Designing a nanobody against a Sphingobium NIPSNAP domain

A surface made mostly of hydrocarbon and sulfur offers plenty of area to bury, but few hydrogen bonds to fix a partner's orientation. That was the problem posed by this site on a NIPSNAP domain-containing protein from Sphingobium, where helices and strands presented methionines, aliphatic residues and aromatic rings, with a few polar groups among them. The binder was a nanobody (VHH). None of these binders was made or assayed, so every structure and binding effect is a computed prediction.

Target sequence: MSVYLQATLELDYETLPVFLNIVPDMKRIAESAGWEMIAGLVTKIGRANTVIHLWKLPDMNAFDTGIQAMAAAPEAGRIYQELCKSGAKETLIFADAAPYSPSR

Starting nanobody: QVQLQESGGGLVQSGGSLRLSCAASRNDVLIPKWGWYRQAPGNQRELVASITLGGTTNYVDSVKGRFTISRDIAENTVYLQMNSLNPEDTAVYYCKGEIYRFFLVPPYWGKGTQVTVSS

Computed backbone of the complex, before any changes:
Amino acid sequence: MSVYLQATLELDYETLPVFLNIVPDMKRIAESAGWEMIAGLVTKIGRANTVIHLWKLPDMNAFDTGIQAMAAAPEAGRIYQELCKSGAKETLIFADAAPYSPSR
Amino acid sequence: QVQLQESGGGLVQSGGSLRLSCAASRNDVLIPKWGWYRQAPGNQRELVASITLGGTTNYVDSVKGRFTISRDIAENTVYLQMNSLNPEDTAVYYCKGEIYRFFLVPPYWGKGTQVTVSS
Repeated sequence: MSVYLQATLELDYETLPVFLNIVPDMKRIAESAGWEMIAGLVTKIGRANTVIHLWKLPDMNAFDTGIQAMAAAPEAGRIYQELCKSGAKETLIFADAAPYSPSR
Repeated sequence: QVQLQESGGGLVQSGGSLRLSCAASRNDVLIPKWGWYRQAPGNQRELVASITLGGTTNYVDSVKGRFTISRDIAENTVYLQMNSLNPEDTAVYYCKGEIYRFFLVPPYWGKGTQVTVSS
């Protein structure tokens, strides 16, 4: 049963470009684990320098697969260190689709 | 700064039961995977049981059918129900939490709780 994962990252002016530069690598790794990015959003109005990624996972086990794929990736250490230095705050929400949600 | 704290250890007679708990010091961190490990004197630390966020569990053969790992997501707590205990289960039991940060899950360990099973 599919599950949806929302990742919200609160960054600042200095760290947002750094994060956006690493996202293509993280996305490729997540996709190798069966994650599908439904939306990648950056604040237009509201809390500045905030990124929202909405993912569709085939099941909760795909989350574990994605973590394992990230840990095995040659770029894992660099990505982790850059994010830790960024001061980013990340919030995850796992959710089911609401009955009124579009099919995609 | 997340700290893990075990509780529920003690002395129990063979055939008895104990329930171990391990709580994270914060509820605002995600711990996708918990594990219980044990170490008897003179031995290496060994995995006893693990549980993932998706509910997948693993057990070492020697405890399968006797031990049950479970978790409370809201309380950020993991449990180990230990039934039909025997003296070879005597060990210090440690919890391990793999705490999510930025797509990785660095491990954190508790300080351990003693379980002693008398014959």

Residues are numbered sequentially along each chain, without an antibody numbering scheme. All mutations were in the nanobody. Each mutant was built from the incumbent, the best design up to that point, and compared with it.

1. Y100K/F102Y changed two CDR3 aromatics. Y100 had lain against target F63, I67 and L92 and hydrogen-bonded to E90, while F102 had met target L83, C84, A88 and E90, bonding to E90 through its backbone. The mutant probably bound much less strongly. It had no reliable pose. Trading a ring for a charge or adding a hydroxyl in nonpolar surroundings could each be costly, and the pair did not separate them.

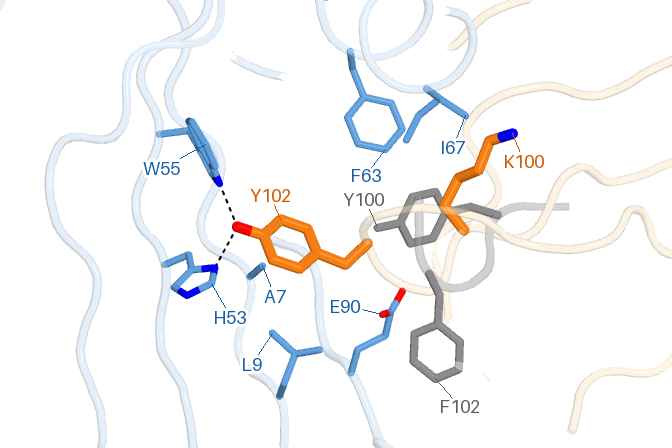
Y100K/F102Y near target F63, I67 and E90, with old side chains in gray, new ones in orange and target residues in blue. Here and below, any dashes link polar atoms that lie close in one sampled model; the text goes by what most predictions agree on, which may be fewer bonds.

2. F102N put a small amide in place of the ring that touched target L83, C84, A88 and E90. The predicted binding call was a large loss. No convincing complex emerged. Asparagine still had the backbone needed to bond to E90, so the missing nonpolar bulk was the likelier cause.

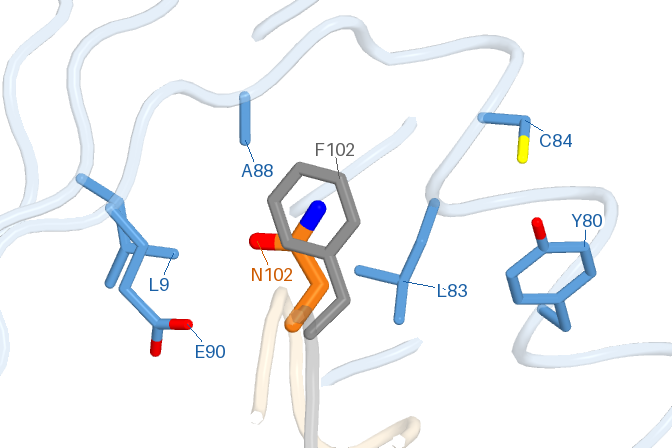
F102N with target L83, C84, A88 and E90.

3. T52H/F103M altered CDR2 and CDR3. T52 had rested on target D64, and F103 had sat among target M26, A30, W35, I67 and M70. The computed affinity declined steeply. The mutant's placement was uncertain, and the loss could not yet be assigned to either mutation.

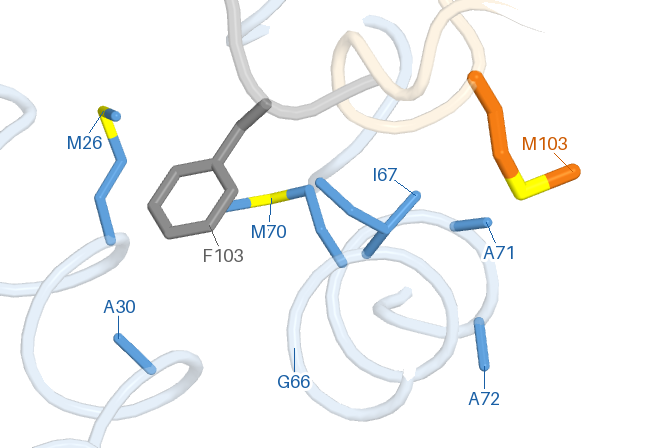
F103M laid onto the earlier design's pose, among target M26, A30, I67 and M70.

4. T52H/P106Q paired the same histidine, replacing the threonine against target D64, with a change to a CDR3 proline that only grazed target Y80. The direction of predicted binding was sharply downward. Again there was no trustworthy pose. Sharing T52H with the previous mutant made the histidine a suspect, without proving the case.

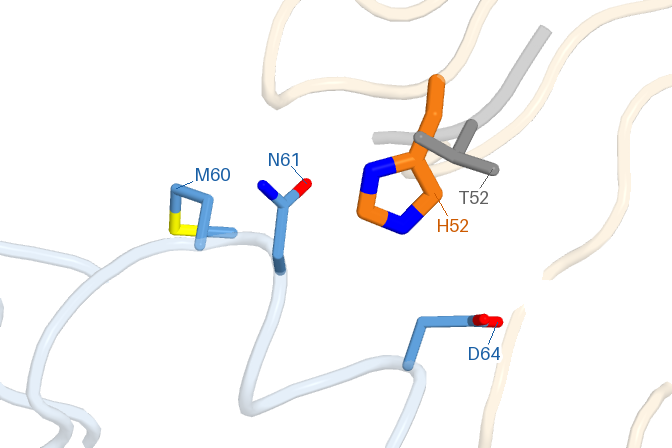
T52H beside target M60, N61 and D64.

5. T56R/P107A removed a CDR2 threonine that hydrogen-bonded to target N61 and a CDR3 proline that had no consistent contact. This mutant was expected to bind far more weakly. Its position on the target was unresolved. Loss of the hydrogen bond or a looser CDR3 might have been responsible, but neither change was isolated.

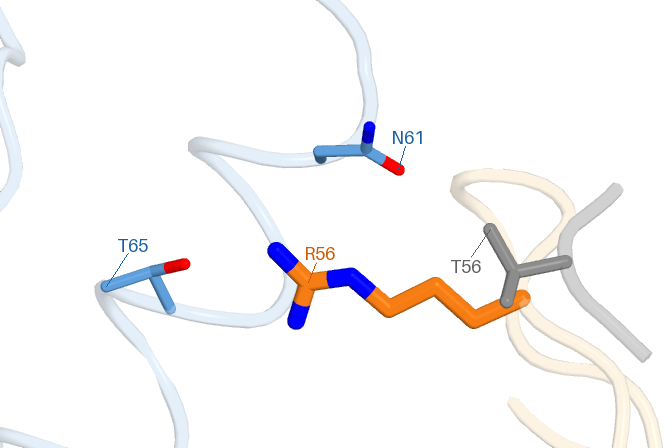
T56R near target N61 and T65.

6. T52H alone replaced the threonine lying against target D64. The call on modelled binding was a heavy loss. With no dependable pose, the reason had to be inferred: an imidazole may have been too bulky for the space beside D64. This mutation could by itself account for the losses in mutants 3 and 4.

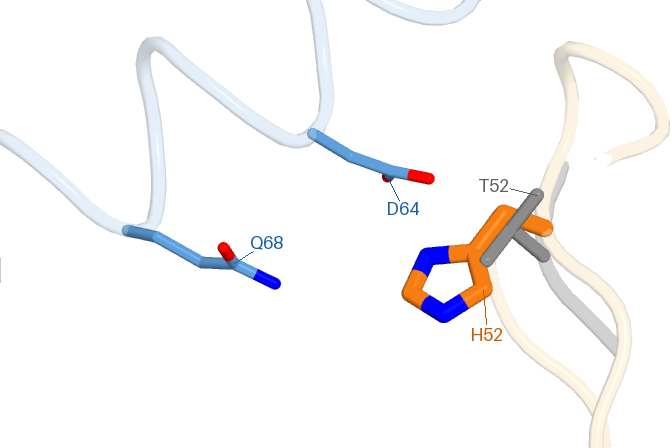
T52H with target D64 and Q68.

7. L30S/L104S exchanged two leucines for serines. L30 in CDR1 had leaned on target F63 and F94, and L104 in CDR3 on target M70, A71 and Y80. Predicted affinity fell a long way. No well-defined complex was found. Short polar side chains presumably covered these hydrophobic patches poorly, although each position's share was unknown.

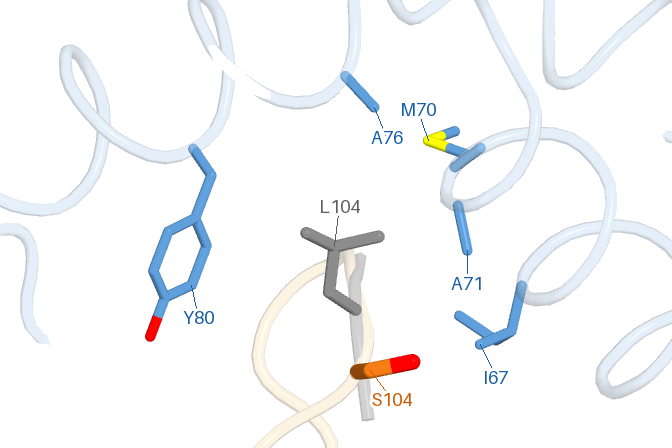
L104S with target M70, A71 and Y80.

8. F103M alone swapped a flexible thioether for the ring nestled among target M26, A30, W35, I67 and M70. Computed binding moved steeply downward. The mutant lacked a credible pose. Methionine kept the nonpolar character, so a change of shape or flexibility may have mattered, at least in the loop as it then stood.

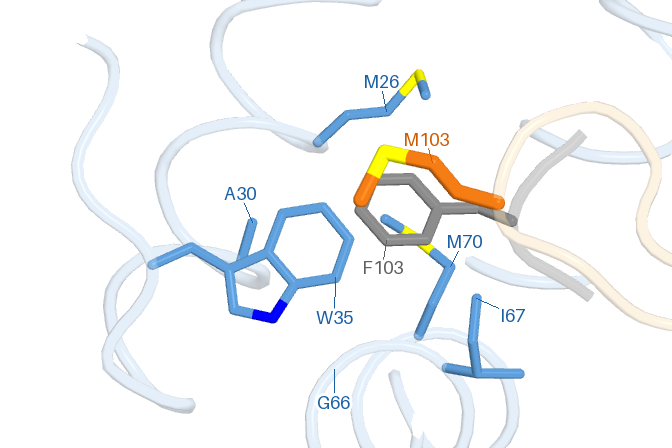
F103M among target M26, A30, W35, I67 and M70.

9. V105T replaced one methyl group with a hydroxyl on the CDR3 valine that touched target I67. The mutant probably bound much less tightly. It could not be placed with confidence, leaving no contacts to explain so large an effect from so small a change. The starting design remained the incumbent.

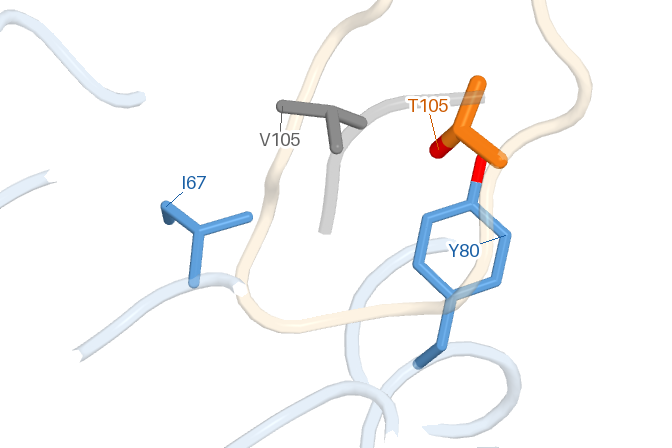
V105T laid onto the earlier design's pose, near target I67 and Y80.

10. F103M/P106Q changed both the ring in the target's M26, A30, W35, I67 and M70 pocket and the proline that brushed target Y80. The predicted binding call was a gain, and this mutant became the incumbent. M103 lay against target M26, W35 and M70, while Q106 still hardly reached Y80. Since F103M alone had fared badly, P106Q made the difference in this background, yet its contacts did not explain why. Removing proline's backbone constraint may have let the loop seat the methionine.

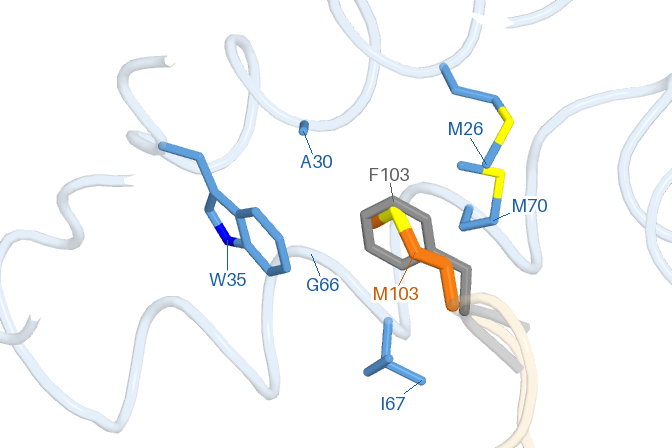
F103M with target M26, W35 and M70.

11. L30K placed a charge where the leucine had met target F63 and F94. The modelled affinity declined severely. There was no reliable pose. Lysine can sometimes interact favorably with aromatic rings, but here the cost of stripping water from its charge probably outweighed any such benefit.

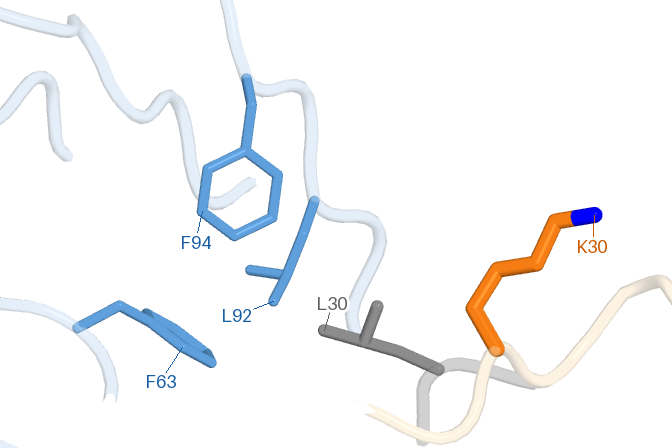
L30K laid onto the earlier design's pose, near target F63, L92 and F94.

12. G54W/L104D enlarged a CDR2 glycine that skimmed target M60 and N61, and put an acid in place of the leucine now touching target M70, A71, A76 and Y80. The direction of expected binding was strongly downward. No convincing arrangement was obtained. Crowding by tryptophan and burial of a carboxylate were both plausible causes, and could not be told apart.

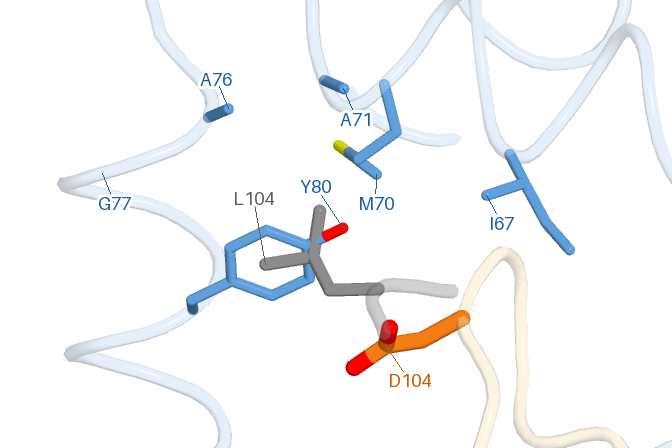
L104D with target M70, A71, A76 and Y80.

13. L53N/F102H made two hydrophobic positions more polar. L53 in CDR2 had covered target M60, F63 and F94, while F102 had contacted target L9, L83, C84, A88 and E90. The mutant probably bound far less strongly. N53 only brushed M60 and F63. H102 touched target Y80 and L83, kept the backbone bond to E90 and added another hydrogen bond to it. Elsewhere, nanobody Y100 lost target E90, and L104 lost target A76. The new bond apparently could not repay the nonpolar packing surrendered across both positions.

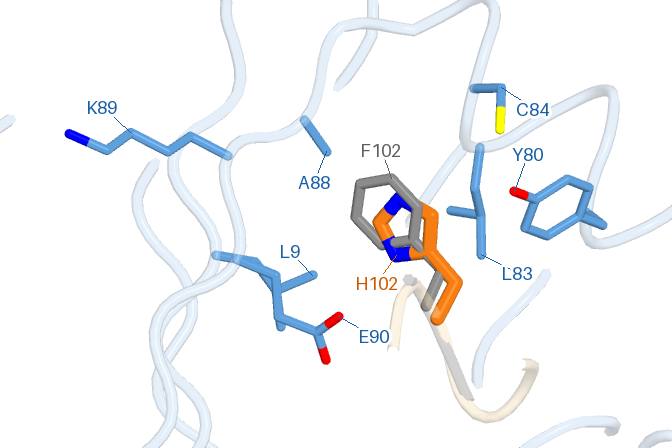
F102H with target Y80, L83 and E90.

14. L30F/L104P put a ring in place of the leucine against target F63 and F94, and a proline in place of the one against target M70, A71, A76 and Y80. The computed binding call was a large loss. The pose was indeterminate. Both replacements were nonpolar, which pointed to shape or backbone geometry at one position or both.

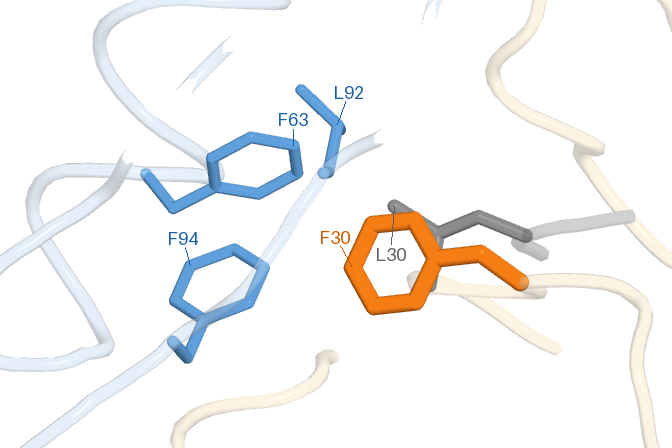
L30F near target F63, L92 and F94.

15. V105T was tried again, now alongside M103 and Q106, at the valine resting on target I67. The predicted affinity improved, and the mutant became the incumbent. T105 kept the I67 contact, while nanobody Y100 lost its hydrogen bond and packing with target E90, and L104 lost target A76. These contacts did not explain the gain. The contrast with mutant 9 suggested that the effect depended on the rest of CDR3.

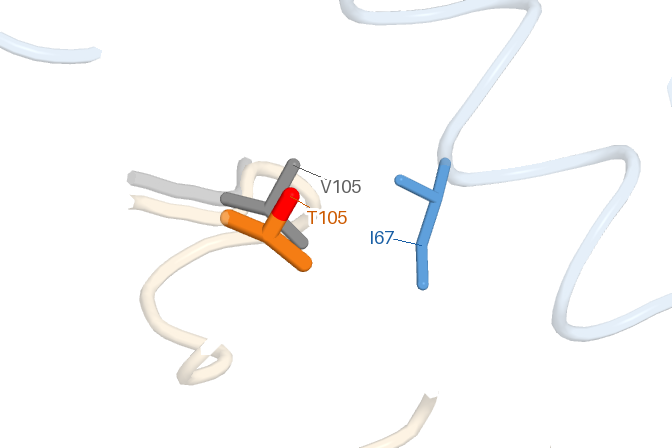
V105T beside target I67.

16. P32A/T56R changed a CDR1 proline lying against target F63 and I67, and the threonine that by now scarcely reached target N61. Modelled binding moved upward, and both mutations were carried forward. A32 made only glancing contact with target F63, D64 and I67, as did R56 with N61. No new packing accounted for the gain, and neither mutation could claim it alone. Unlike in mutant 5, the arginine here displaced no hydrogen bond and P107 was retained, either of which may have mattered.

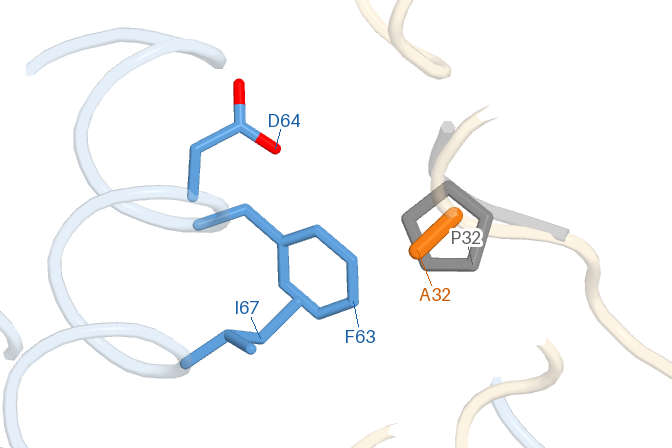
P32A with target F63, D64 and I67.

17. L104P alone replaced the leucine that contacted target M70, A71 and Y80. The mutant was expected to bind much more weakly. It gave no trustworthy pose. Proline has less reach than leucine and restricts the backbone, so it probably could not cover the same patch. The serine and aspartate mutants were also consistent with a need for a longer nonpolar side chain, though each had carried a second mutation.

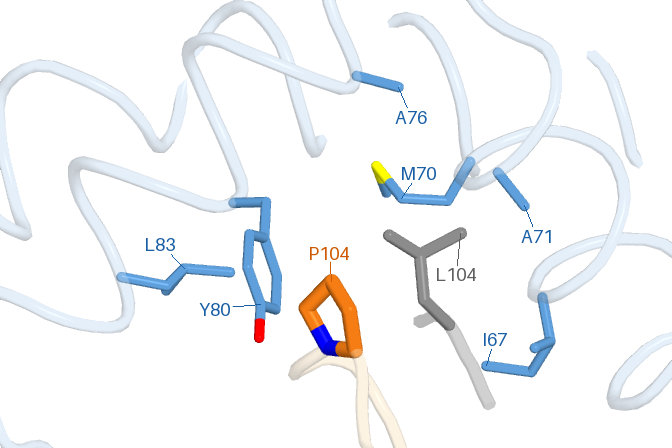
L104P with target M70, A71 and Y80.

18. T105A trimmed the threonine resting on target I67. The predicted binding call was essentially no change, and the incumbent kept T105. A105 made only slight contact with I67. This suggested that neither the hydroxyl nor close packing at this position contributed much in this background.

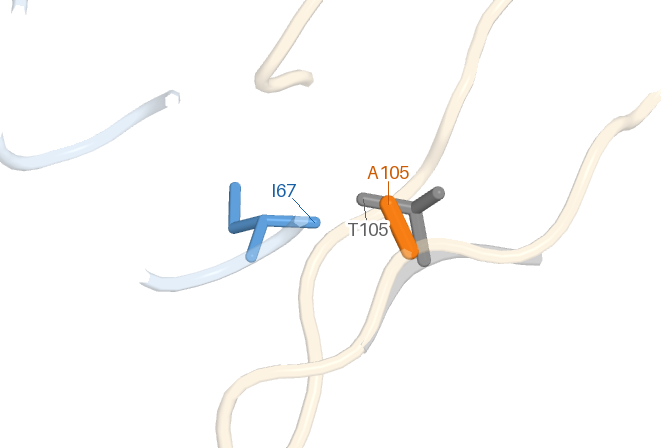
T105A beside target I67.

19. F102Y added a hydroxyl to the ring that lay against target Y80, L83, C84, A88 and E90. The computed affinity declined sharply. The pose shifted: Y102 now met target A7, L9, F19, M26, H53 and L92, hydrogen-bonded to target H53 and W55, and retained its backbone bond to E90. Nanobody Y100 gained target F94 and a hydrogen bond to D64, but L30 lost target F63 and F94, and L53 lost F63. The hydroxyl seemed to find partners only at the expense of packing elsewhere.

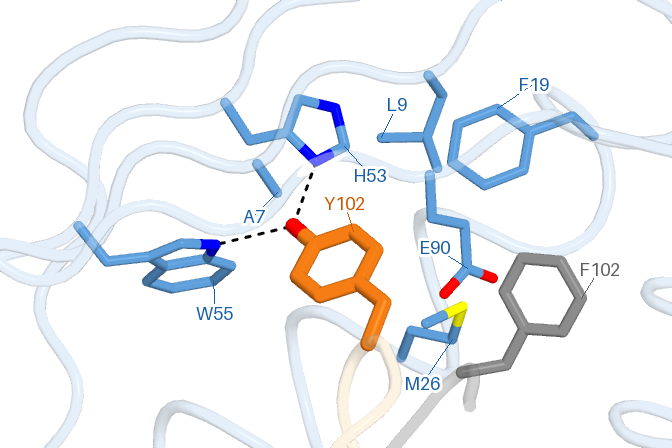
F102Y with target L9, F19, H53, W55 and E90.

The best design overall was mutant 16, which carried P32A/T56R/F103M/V105T/P106Q. It had a confidently modelled interface and was predicted to bind far better than the starting nanobody.

Final nanobody: QVQLQESGGGLVQSGGSLRLSCAASRNDVLIAKWGWYRQAPGNQRELVASITLGGRTNYVDSVKGRFTISRDIAENTVYLQMNSLNPEDTAVYYCKGEIYRFMLTQPYWGKGTQVTVSS

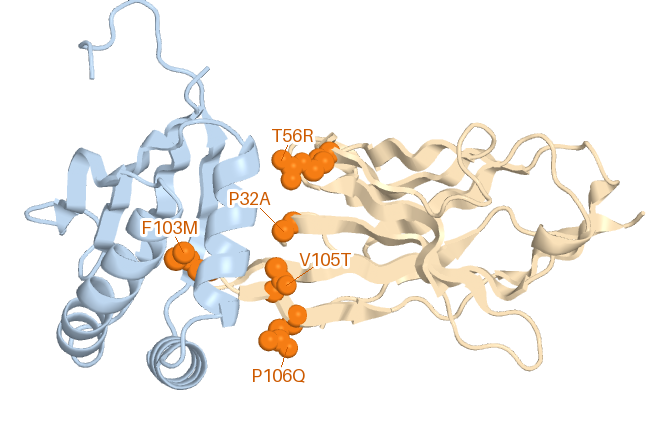
The whole final complex, with the target in pale blue, the nanobody in pale orange and side chains that differ from the start as orange spheres.

The predictions favored a largely hydrophobic interface carried by CDR3. At nanobody position 102 they favored phenylalanine, with its ring against target Y80, L83, C84 and A88 and its backbone bonded to E90. Position 104 suited leucine against target M70, A71 and Y80. Methionine at 103 occupied the pocket of target M26, A30, W35, G66 and M70, but was favored only together with Q106. In that loop, threonine or alanine served about equally at 105.

Around target F63, the favored design retained nanobody L30, L53 and Y100, the leucines also covering target F94 and the tyrosine covering I67 and L92. Of these, only L30 was mutated alone, so the evidence for the others was less direct. The compact T52 suited the space by target D64.

The predictions argued against lysine at 30, histidine at 52, polar replacements at 102 and proline at 104, and against trading nonpolar packing for extra hydrogen bonds. They also favored judging CDR3 mutations in combination, since the same substitution could lower predicted binding in one background and raise it in another.